# A nanobody interface with a DUF6883 domain

A surface that mixes hydrocarbon with charge poses a double problem: a binder must cover the nonpolar patches without stranding the charged groups beside them. On this DUF6883 domain-containing protein from Opitutae, methionine, proline and leucine lay among lysine, arginine and glutamate. Every structure and binding effect described here was computed, not measured.

Target sequence: MELPSKENCYVDERKVTDYLLNTSQMPAAAKARFFISCGFTLDEWPELARALKAHGQTQCVVGTTESAYGAKYEIEGPLKCPDSRSPVVRSVWQIDKDELAPRLITAYPVLK

Starting nanobody sequence: EVQLVESGGGLVQAGGSLRLFCAASGFTVSEYDMAWLRQAPGKRREWVALINRLGEIDYADSVKDRFTISRDNAKNTVSLQMNSLKPEDTAIYFCARIEFDEVDLWGQGTQVTVSS

Folding the sequences together gives this model.
């Protein structure tokens, strides 16, 4: 199963700069440390945004959660990182009610 | 039914210690990110400590080195050891389950009051 409307998925700048690359803010601080350890940097934040967009477009849905505000899709597979590793990552995307494009909610490593 | 129940709050003098407990039912704590938040009178709820499903731990700067979050998988509980308590630690403390970087289950809270 693939992310619905995967070609239109997007990663908001603040999701990356304020959370996924921000080691000072719960609940995502540990996730930020992980991405930084893989070579992503705040100065080049678009690299993480592009990697996560590609992850959502190319990897498989492993879970779906429905709510009054839309549906969430969990995508799992290797993430290409600047340090040449491809750790298994889960990215979570939401299609809001009355919207078409999936937006990134979060991403984190999976122990496998 | 899933729920979280906090205990261990109370009145303590500045410099003292308390240990809070959060008992979970209906789910396994080690499968989720778990956190303590607190809310002082007239203030927004703030993050205090978090233990993620990989066992990684984070603290707010204001409590770092004084508070310790831990998880007991056999008892299905999360606890918060609070040492060197200050009057500004006075708040209702909430246990929380986190999914997708949001709280999806709250406890009812336990009051901690630190007198000077």
């Amino acid at each position: 199963m693939e992310l619905p409307s995967k070609e239109n998925c997007y990663v908001d700048e603040r999701k990356v700069t304020d959370y996924l690359l921000n080691t000072s803010q719960m609940p995502a601080a540990a996730k930020a440390r992980f991405f930084i350890s893989c070579g992503f940097t705040l100065d080049e934040w678009p690299e993480l945004a592009r990697a996560l967009k590609a992850h959502g477009q190319t990897q498989c849905v492993v879970g779906t959660t429905e709510s009054a505000y839309g549906a969430k899709y969990e995508i799992e597979g290797p993430l290409k990182c600047p340090d040449s590793r491809s750790p298994v990552v889960r990215s979570v995307w939401q299609i809001d009610k009355d919207e078409l494009a999936p937006r990134l909610i979060t991403a984190y490593p999976v122990l496998k | 039914e899933v729920q979280l129940v906090e205990s261990g709050g109370g009145l303590v003098q500045a410099g003292g210690s308390l240990r809070l407990f959060c008992a979970a039912s209906g789910f396994t704590v080690s499968e989720y990110d778990m956190a303590w938040l607190r809310q002082a009178p007239g203030k927004r709820r703030e993050w205090v400590a978090l233990i993620n499903r990989l066992g990684e731990i984070d603290y707010a700067d204001s409590v770092k080195d004084r508070f310790t979050i831990s998880r007991d998988n056999a008892k299905n509980t999360v606890s918060l050891q609070m040492n060197s308590l200050k009057p500004e630690d006075t708040a209702i403390y909430f246990c929380a389950r986190i999914e997708f970087d949001e709280v999806d289950l709250w406890g009812q809270g336990t009051q901690v009051t630190v007198s000077s």

Numbering runs sequentially along each chain, not by an antibody scheme. In the starting model, the binder's framework residue W47 and CDR2 residue L50 covered target M26 and P27. The rest of CDR2 reached target A30, R33 and L111, while CDR3 spanned the target's strands and K31. Each mutant was made from the best design so far, called the baseline, and compared with it. All swaps are in the binder.

## CDR2 and the neighbouring loops

The first mutant combined E31→D in CDR1 with N52→D in CDR2. E31 had no stable contact, and N52 only grazed target A30. The pair was classed as affinity-enhancing in the prediction and became the baseline. Neither new residue gained a partner, but binder L54 reached target P109, E56 formed a salt bridge with target R33, and D101 hydrogen-bonded to target Y19. Any benefit was therefore probably indirect.

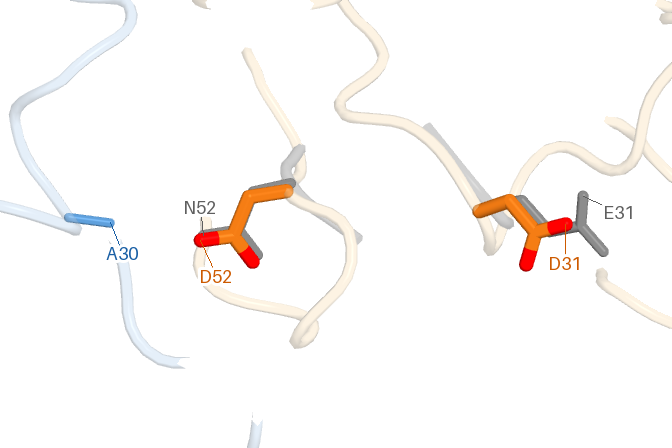
The N52→D and E31→D swaps are shown with target A30, with old side chains in gray, new ones in orange and target residues in blue. Dashes in these pictures mark polar contacts in a single prediction; only those that persist from model to model count as bonds in the text.

L50→N and R53→G altered a leucine lying against target M26 and P27 and an arginine skimming target Y108. In terms of predicted binding, this was a large step backward. No reliable pose emerged. A polar amide plausibly suited the nonpolar patch poorly, although glycine may also have loosened the loop.

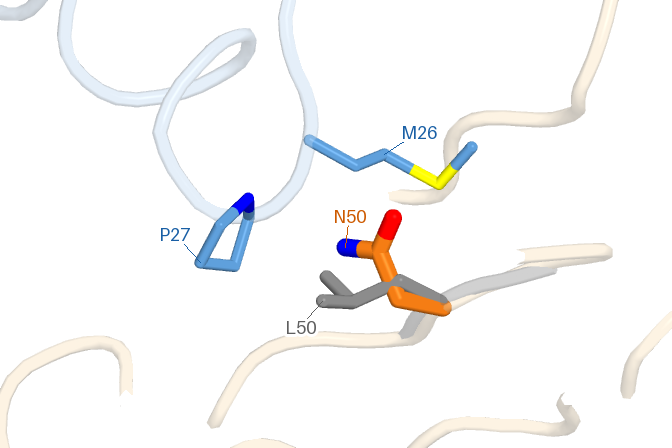
L50→N is overlaid on the baseline pose beside target M26 and P27.

L54→G and F100→D replaced a leucine resting on target P109, V110 and L111, and a CDR3 ring lying across target K72, E74 and V92. Introducing them sharply decreased the computed affinity. G54 kept only a trace of contact with L111. D100 paired with K72 and touched target I105, and binder I98 met target P27, but D101 no longer nestled against target T106. The new salt bridge apparently could not repay the lost nonpolar contact.

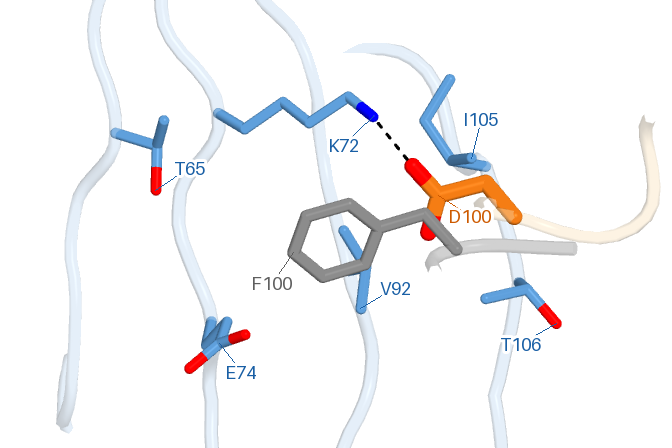
F100→D is shown among target K72, E74, V92, I105 and T106.

## Contacts around target R33 and K31

The next mutant carried I57→Y, D58→I, Y59→M and D101→T. I57 and Y59 had brushed target R33 and M26, respectively, while D58 touched M26 and paired with R33. D101 bridged to target K31, hydrogen-bonded to target Y19 and T106, and lay against P27. The mutant was predicted to be strongly affinity-lowering. It could not be placed with confidence, perhaps because two carboxylates facing positive charges had gone at once.

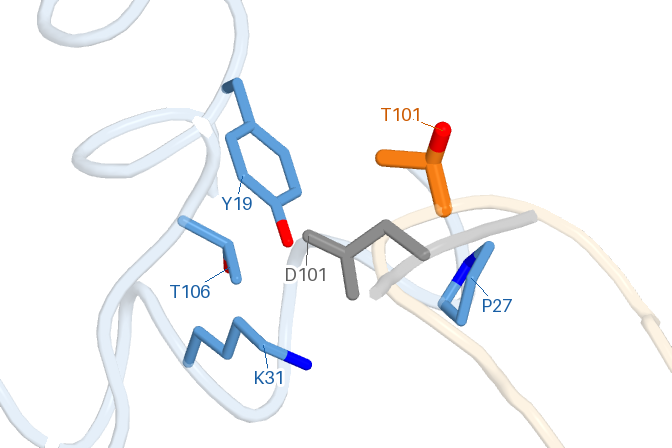
D101→T is shown with target Y19, P27, K31 and T106.

## The target's terminal loop and strands

D52→G, L54→I, G55→F and F100→S came together. D52 had grazed target A30, L54 covered target P109 to L111, G55 had no steady partner, and F100 lay on the strands. Modelled binding fell far below the baseline. G52 lost touch with the target, I54 shifted to Y108 and V110, F55 took over P109 and L111, and S100 hydrogen-bonded to K72. Binder R53 and E99 gained salt bridges to target E74 and K72, but E56 lost its bridge to R33 and D101 its close fit against T106. The interface seems to have rearranged into a poorer fit despite the new contacts.

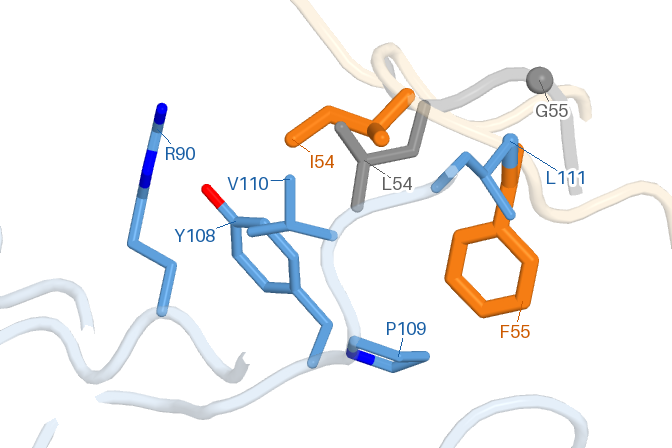
L54→I and G55→F are shown near target Y108, P109, V110 and L111, with the old binder overlaid on the new pose.

L54→Y and I57→F put aromatic rings in place of the leucine on target P109 to L111 and the isoleucine at the edge of target R33. These swaps greatly reduced the expected affinity. The model gave no dependable pose, and one possible reason is that the rigid rings were too bulky for these positions.

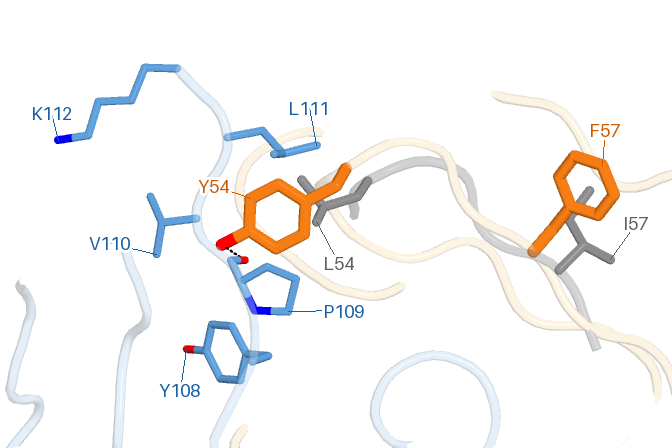
L54→Y and I57→F are shown with target residues Y108 to K112.

F100→I and D101→T changed both the ring on target K72, E74 and V92 and the aspartate linking target Y19, K31 and T106. The prediction marked this mutant as strongly affinity-lowering, and its placement was uncertain. Isoleucine kept position 100 nonpolar, but threonine could not supply a charge for K31, which may have been the greater loss.

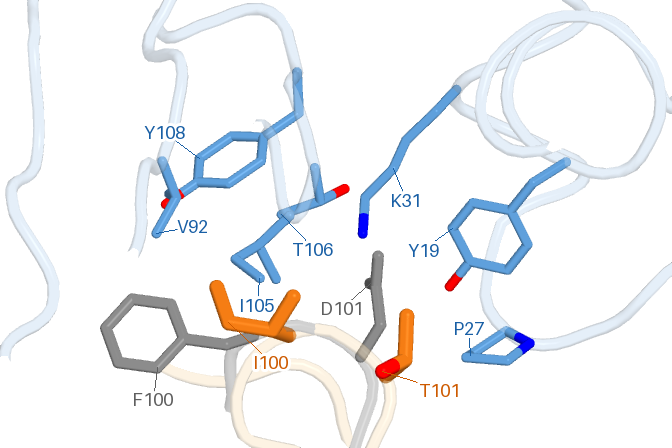
F100→I and D101→T are overlaid on the baseline pose near target P27, K31, V92 and T106.

## Across CDR2 and CDR3

D58→L and F100→N replaced the salt-bridge partner of target R33 and the ring over target V92. For predicted binding, this was a major setback, and no credible complex was obtained. Leucine offered R33 no hydrogen-bond acceptor, while asparagine offered the strands neither a broad nonpolar face nor a charge. Either could have contributed.

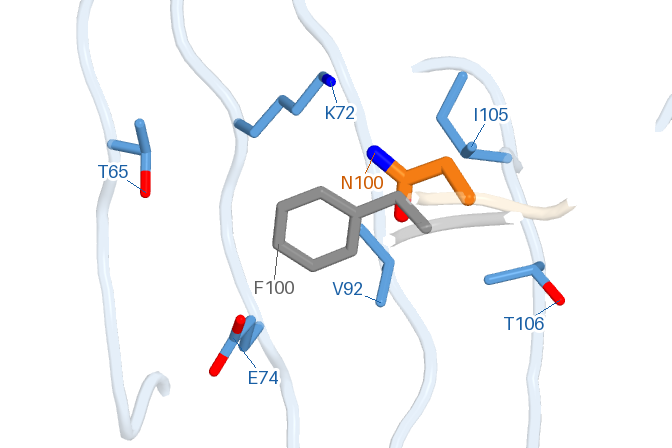
F100→N is shown with target K72, E74, V92, I105 and T106.

D52→G, I57→V and Y59→A trimmed residues in light contact with target A30, R33 and M26, respectively, and F100→D again replaced the ring on the strands. Together they lowered the computed affinity steeply. G52 drifted out of contact, V57 and A59 remained marginal, and D100 met target K72 and I105. Binder E56 lost its bridge to R33, and D101 its snug contact with T106. Trimming CDR2 may have unsettled the loop, though its share of the cost was not isolated.

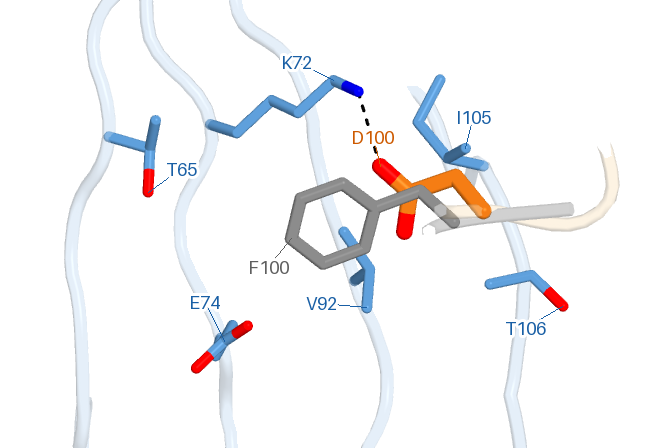
F100→D is shown beside target K72, E74, V92 and I105.

## The target's helical face

D58→A and D101→L removed the carboxylates paired with target R33 and K31. This mutant was classed as severely affinity-lowering in the model. It had no trustworthy pose, as might be expected if both positive groups were left facing hydrocarbon.

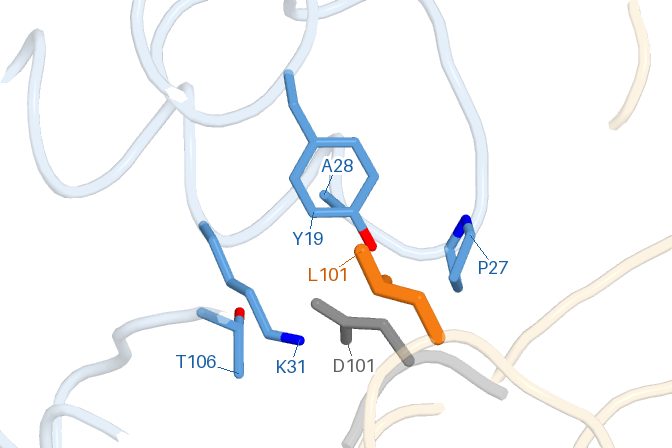
D101→L is overlaid on the baseline pose near target Y19, P27, K31 and T106.

D33→E lengthened a CDR1 aspartate that only just reached target K31, and D58→S shortened the residue touching target M26 and R33. In terms of predicted binding, the pair was an improvement, and it became the baseline. Binder E33 now formed a salt bridge with K31, presumably through its extra methylene. S58 stayed against M26 and hydrogen-bonded to R33, as did the backbone of binder I57. L54 extended to target K112, while E56 gave up its hold on A30 and R33. A charge at position 58 was thus dispensable in this setting.

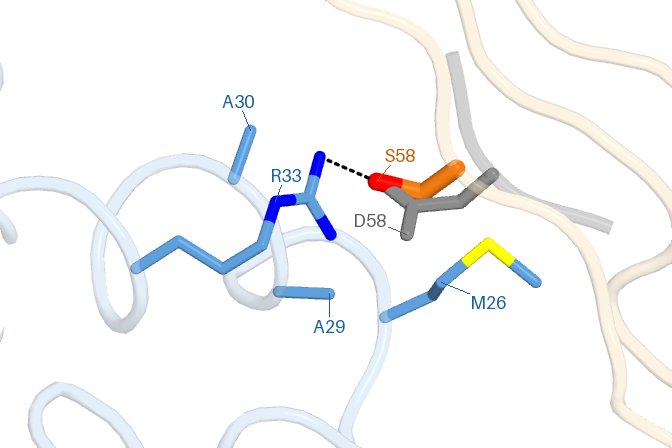
D58→S is shown with target M26, A29, A30 and R33.

L50→R, D52→S, L54→Y and S58→M ran across CDR2. The old residues had touched, in order, target P27, A30 (lightly), P109 to K112, and M26 with R33. Introducing the swaps greatly decreased the predicted affinity. No pose could be assigned with confidence. Three side chains had grown and a positive charge had been added near a basic helix, so crowding and repulsion were both plausible.

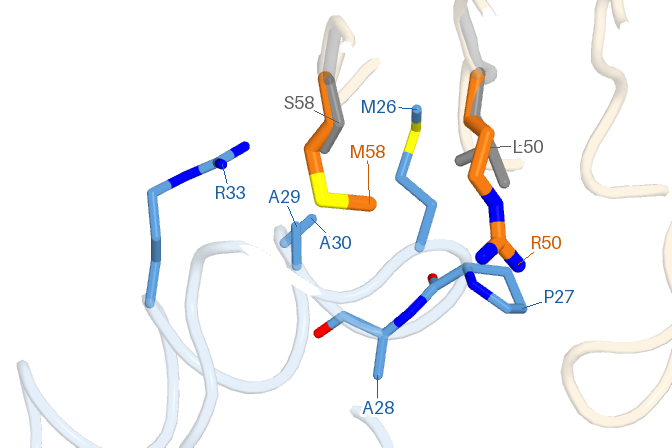
S58→M and L50→R are overlaid on the baseline pose beside target M26, P27, A30 and R33.

E33→D and S58→T altered the glutamate bridging to target K31 and the serine bonded to target R33. The mutant was predicted to be affinity-lowering, though less drastically than the earlier losses. T58 kept the contacts with M26 and R33 and added target A29, but binder D33 fell short of a salt bridge. L54 also lost target V110, and E56 a bridge to target K112. The result supported a need for reach at binder position 33, although threonine may have shifted CDR2.

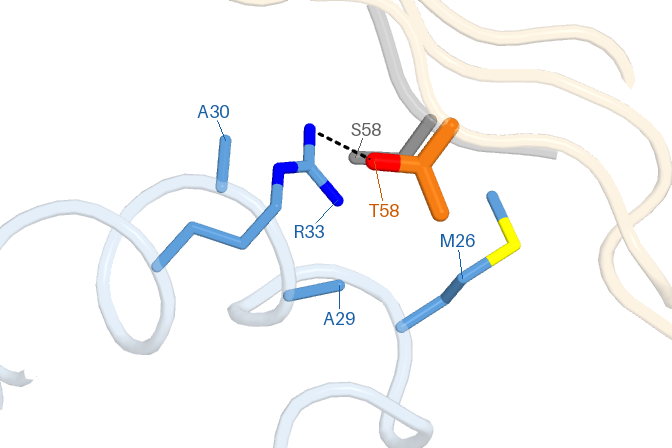
S58→T is shown with target M26, A29, A30 and R33.

## The span from P27 to K112 on the target

L54→I and D101→Y changed the leucine along target P109 to K112 and the aspartate held by target Y19, K31 and T106. Computed binding took a large step backward, and the model settled on no reliable arrangement. Tyrosine put a bulky neutral ring where a small anion had been, and isoleucine's earlier branching may have fitted the loop less well.

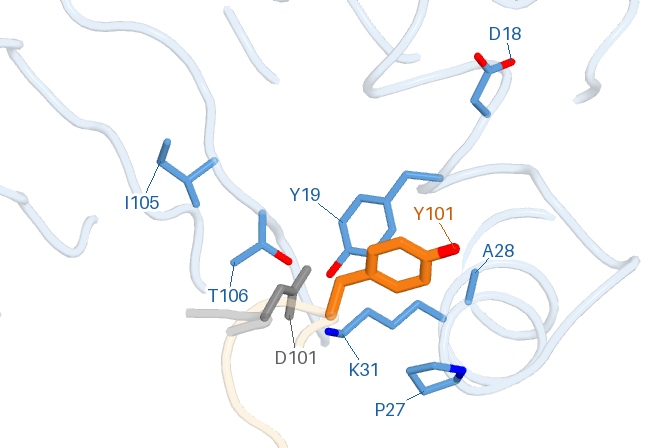
D101→Y is shown among target Y19, P27, K31 and T106.

V29→I in CDR1 accompanied I98→V, E99→L and F100→D in CDR3. Only F100 had steady contacts, with target K72, E74 and V92. These swaps increased the predicted affinity and were carried forward. I29 and L99 made no stable contact, and V98 grazed target P27. D100 paired with K72 and lay against V92 and T106, despite the nearby like charge of E74. Binder R53 gained a hydrogen bond to target Y108, while D101 lost Y19 and its close fit against T106.

F100→D had appeared in two much poorer mutants, so its value seemed to depend on context. Here CDR2 was left intact, the baseline included E33 and S58, and the neighbouring charge at position 99 was removed. The contacts did not show which difference mattered.

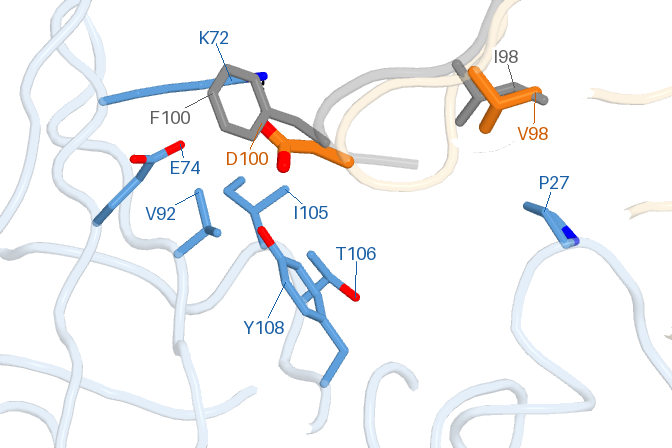
F100→D and I98→V are shown with target P27, K72, E74, V92 and T106.

D52→M, L54→Q, E56→D and Y59→W replaced the leucine on target P109 to K112 and three residues that only skimmed target M26, A30 or R33. The prediction classed the mutant as strongly affinity-lowering. M52 spread over target A30, K31, Y108 and P109, W59 lay on R33, and D56 remained marginal. S58 gained hydrogen bonds to the target backbone and D101 regained Y19. However, Q54 held only P109 and L111, R53 lost Y108, and D100 lost T106. The added bulk may have displaced better-fitting contacts.

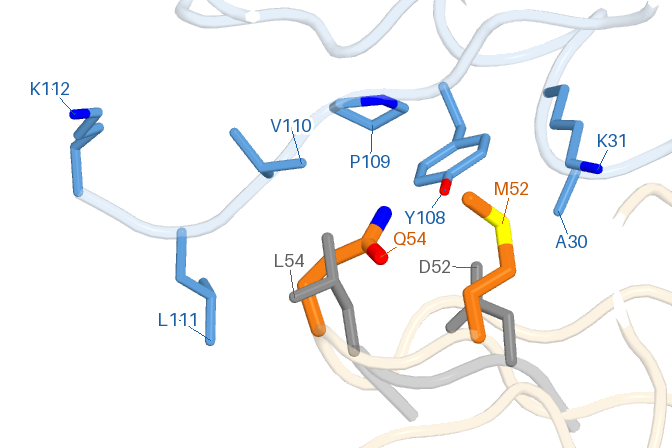
L54→Q and D52→M are shown with target A30, K31 and Y108 to K112.

## What the target asks of a binder

The best design carried V29→I, E31→D, D33→E, N52→D, D58→S, I98→V, E99→L and F100→D. It was predicted to bind far better than the starting nanobody, with a confidently modelled interface.

Final sequence: EVQLVESGGGLVQAGGSLRLFCAASGFTISDYEMAWLRQAPGKRREWVALIDRLGEISYADSVKDRFTISRDNAKNTVSLQMNSLKPEDTAIYFCARVLDDEVDLWGQGTQVTVSS

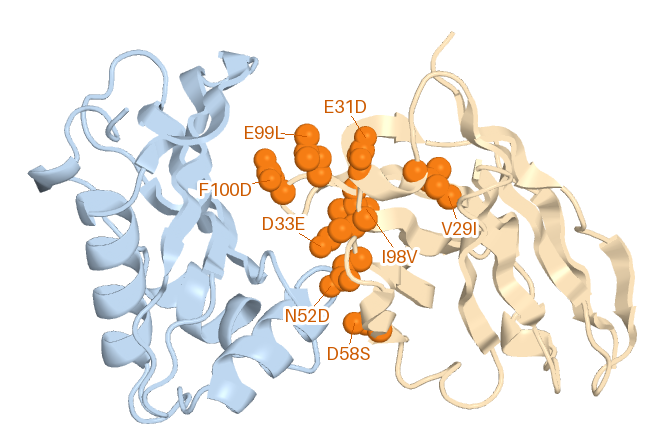
The final complex is shown with the target in pale blue, the binder in pale orange and side chains that differ from the start as orange spheres.

Because swaps always came in groups, the preferences at single positions remain inferences. The predictions favored carboxylates at target K31, supplied by the binder's longer E33 and compact D101. They favored nonpolar cover from W47 and L50 over target M26 and P27, and leucine at binder position 54 along target P109 to K112. Target R33 was well served by the small, polar S58 and the backbone of I57, and target Y108 by binder R53. At binder position 100, phenylalanine worked on the strands, as did aspartate paired with target K72 in a suitable context.

The predictions disfavored every mutant that replaced L50, L54 or D101, put a nonpolar residue at position 58, or added aromatic bulk to CDR2. They favored keeping these nonpolar contacts and polar partners intact over simply adding new contacts.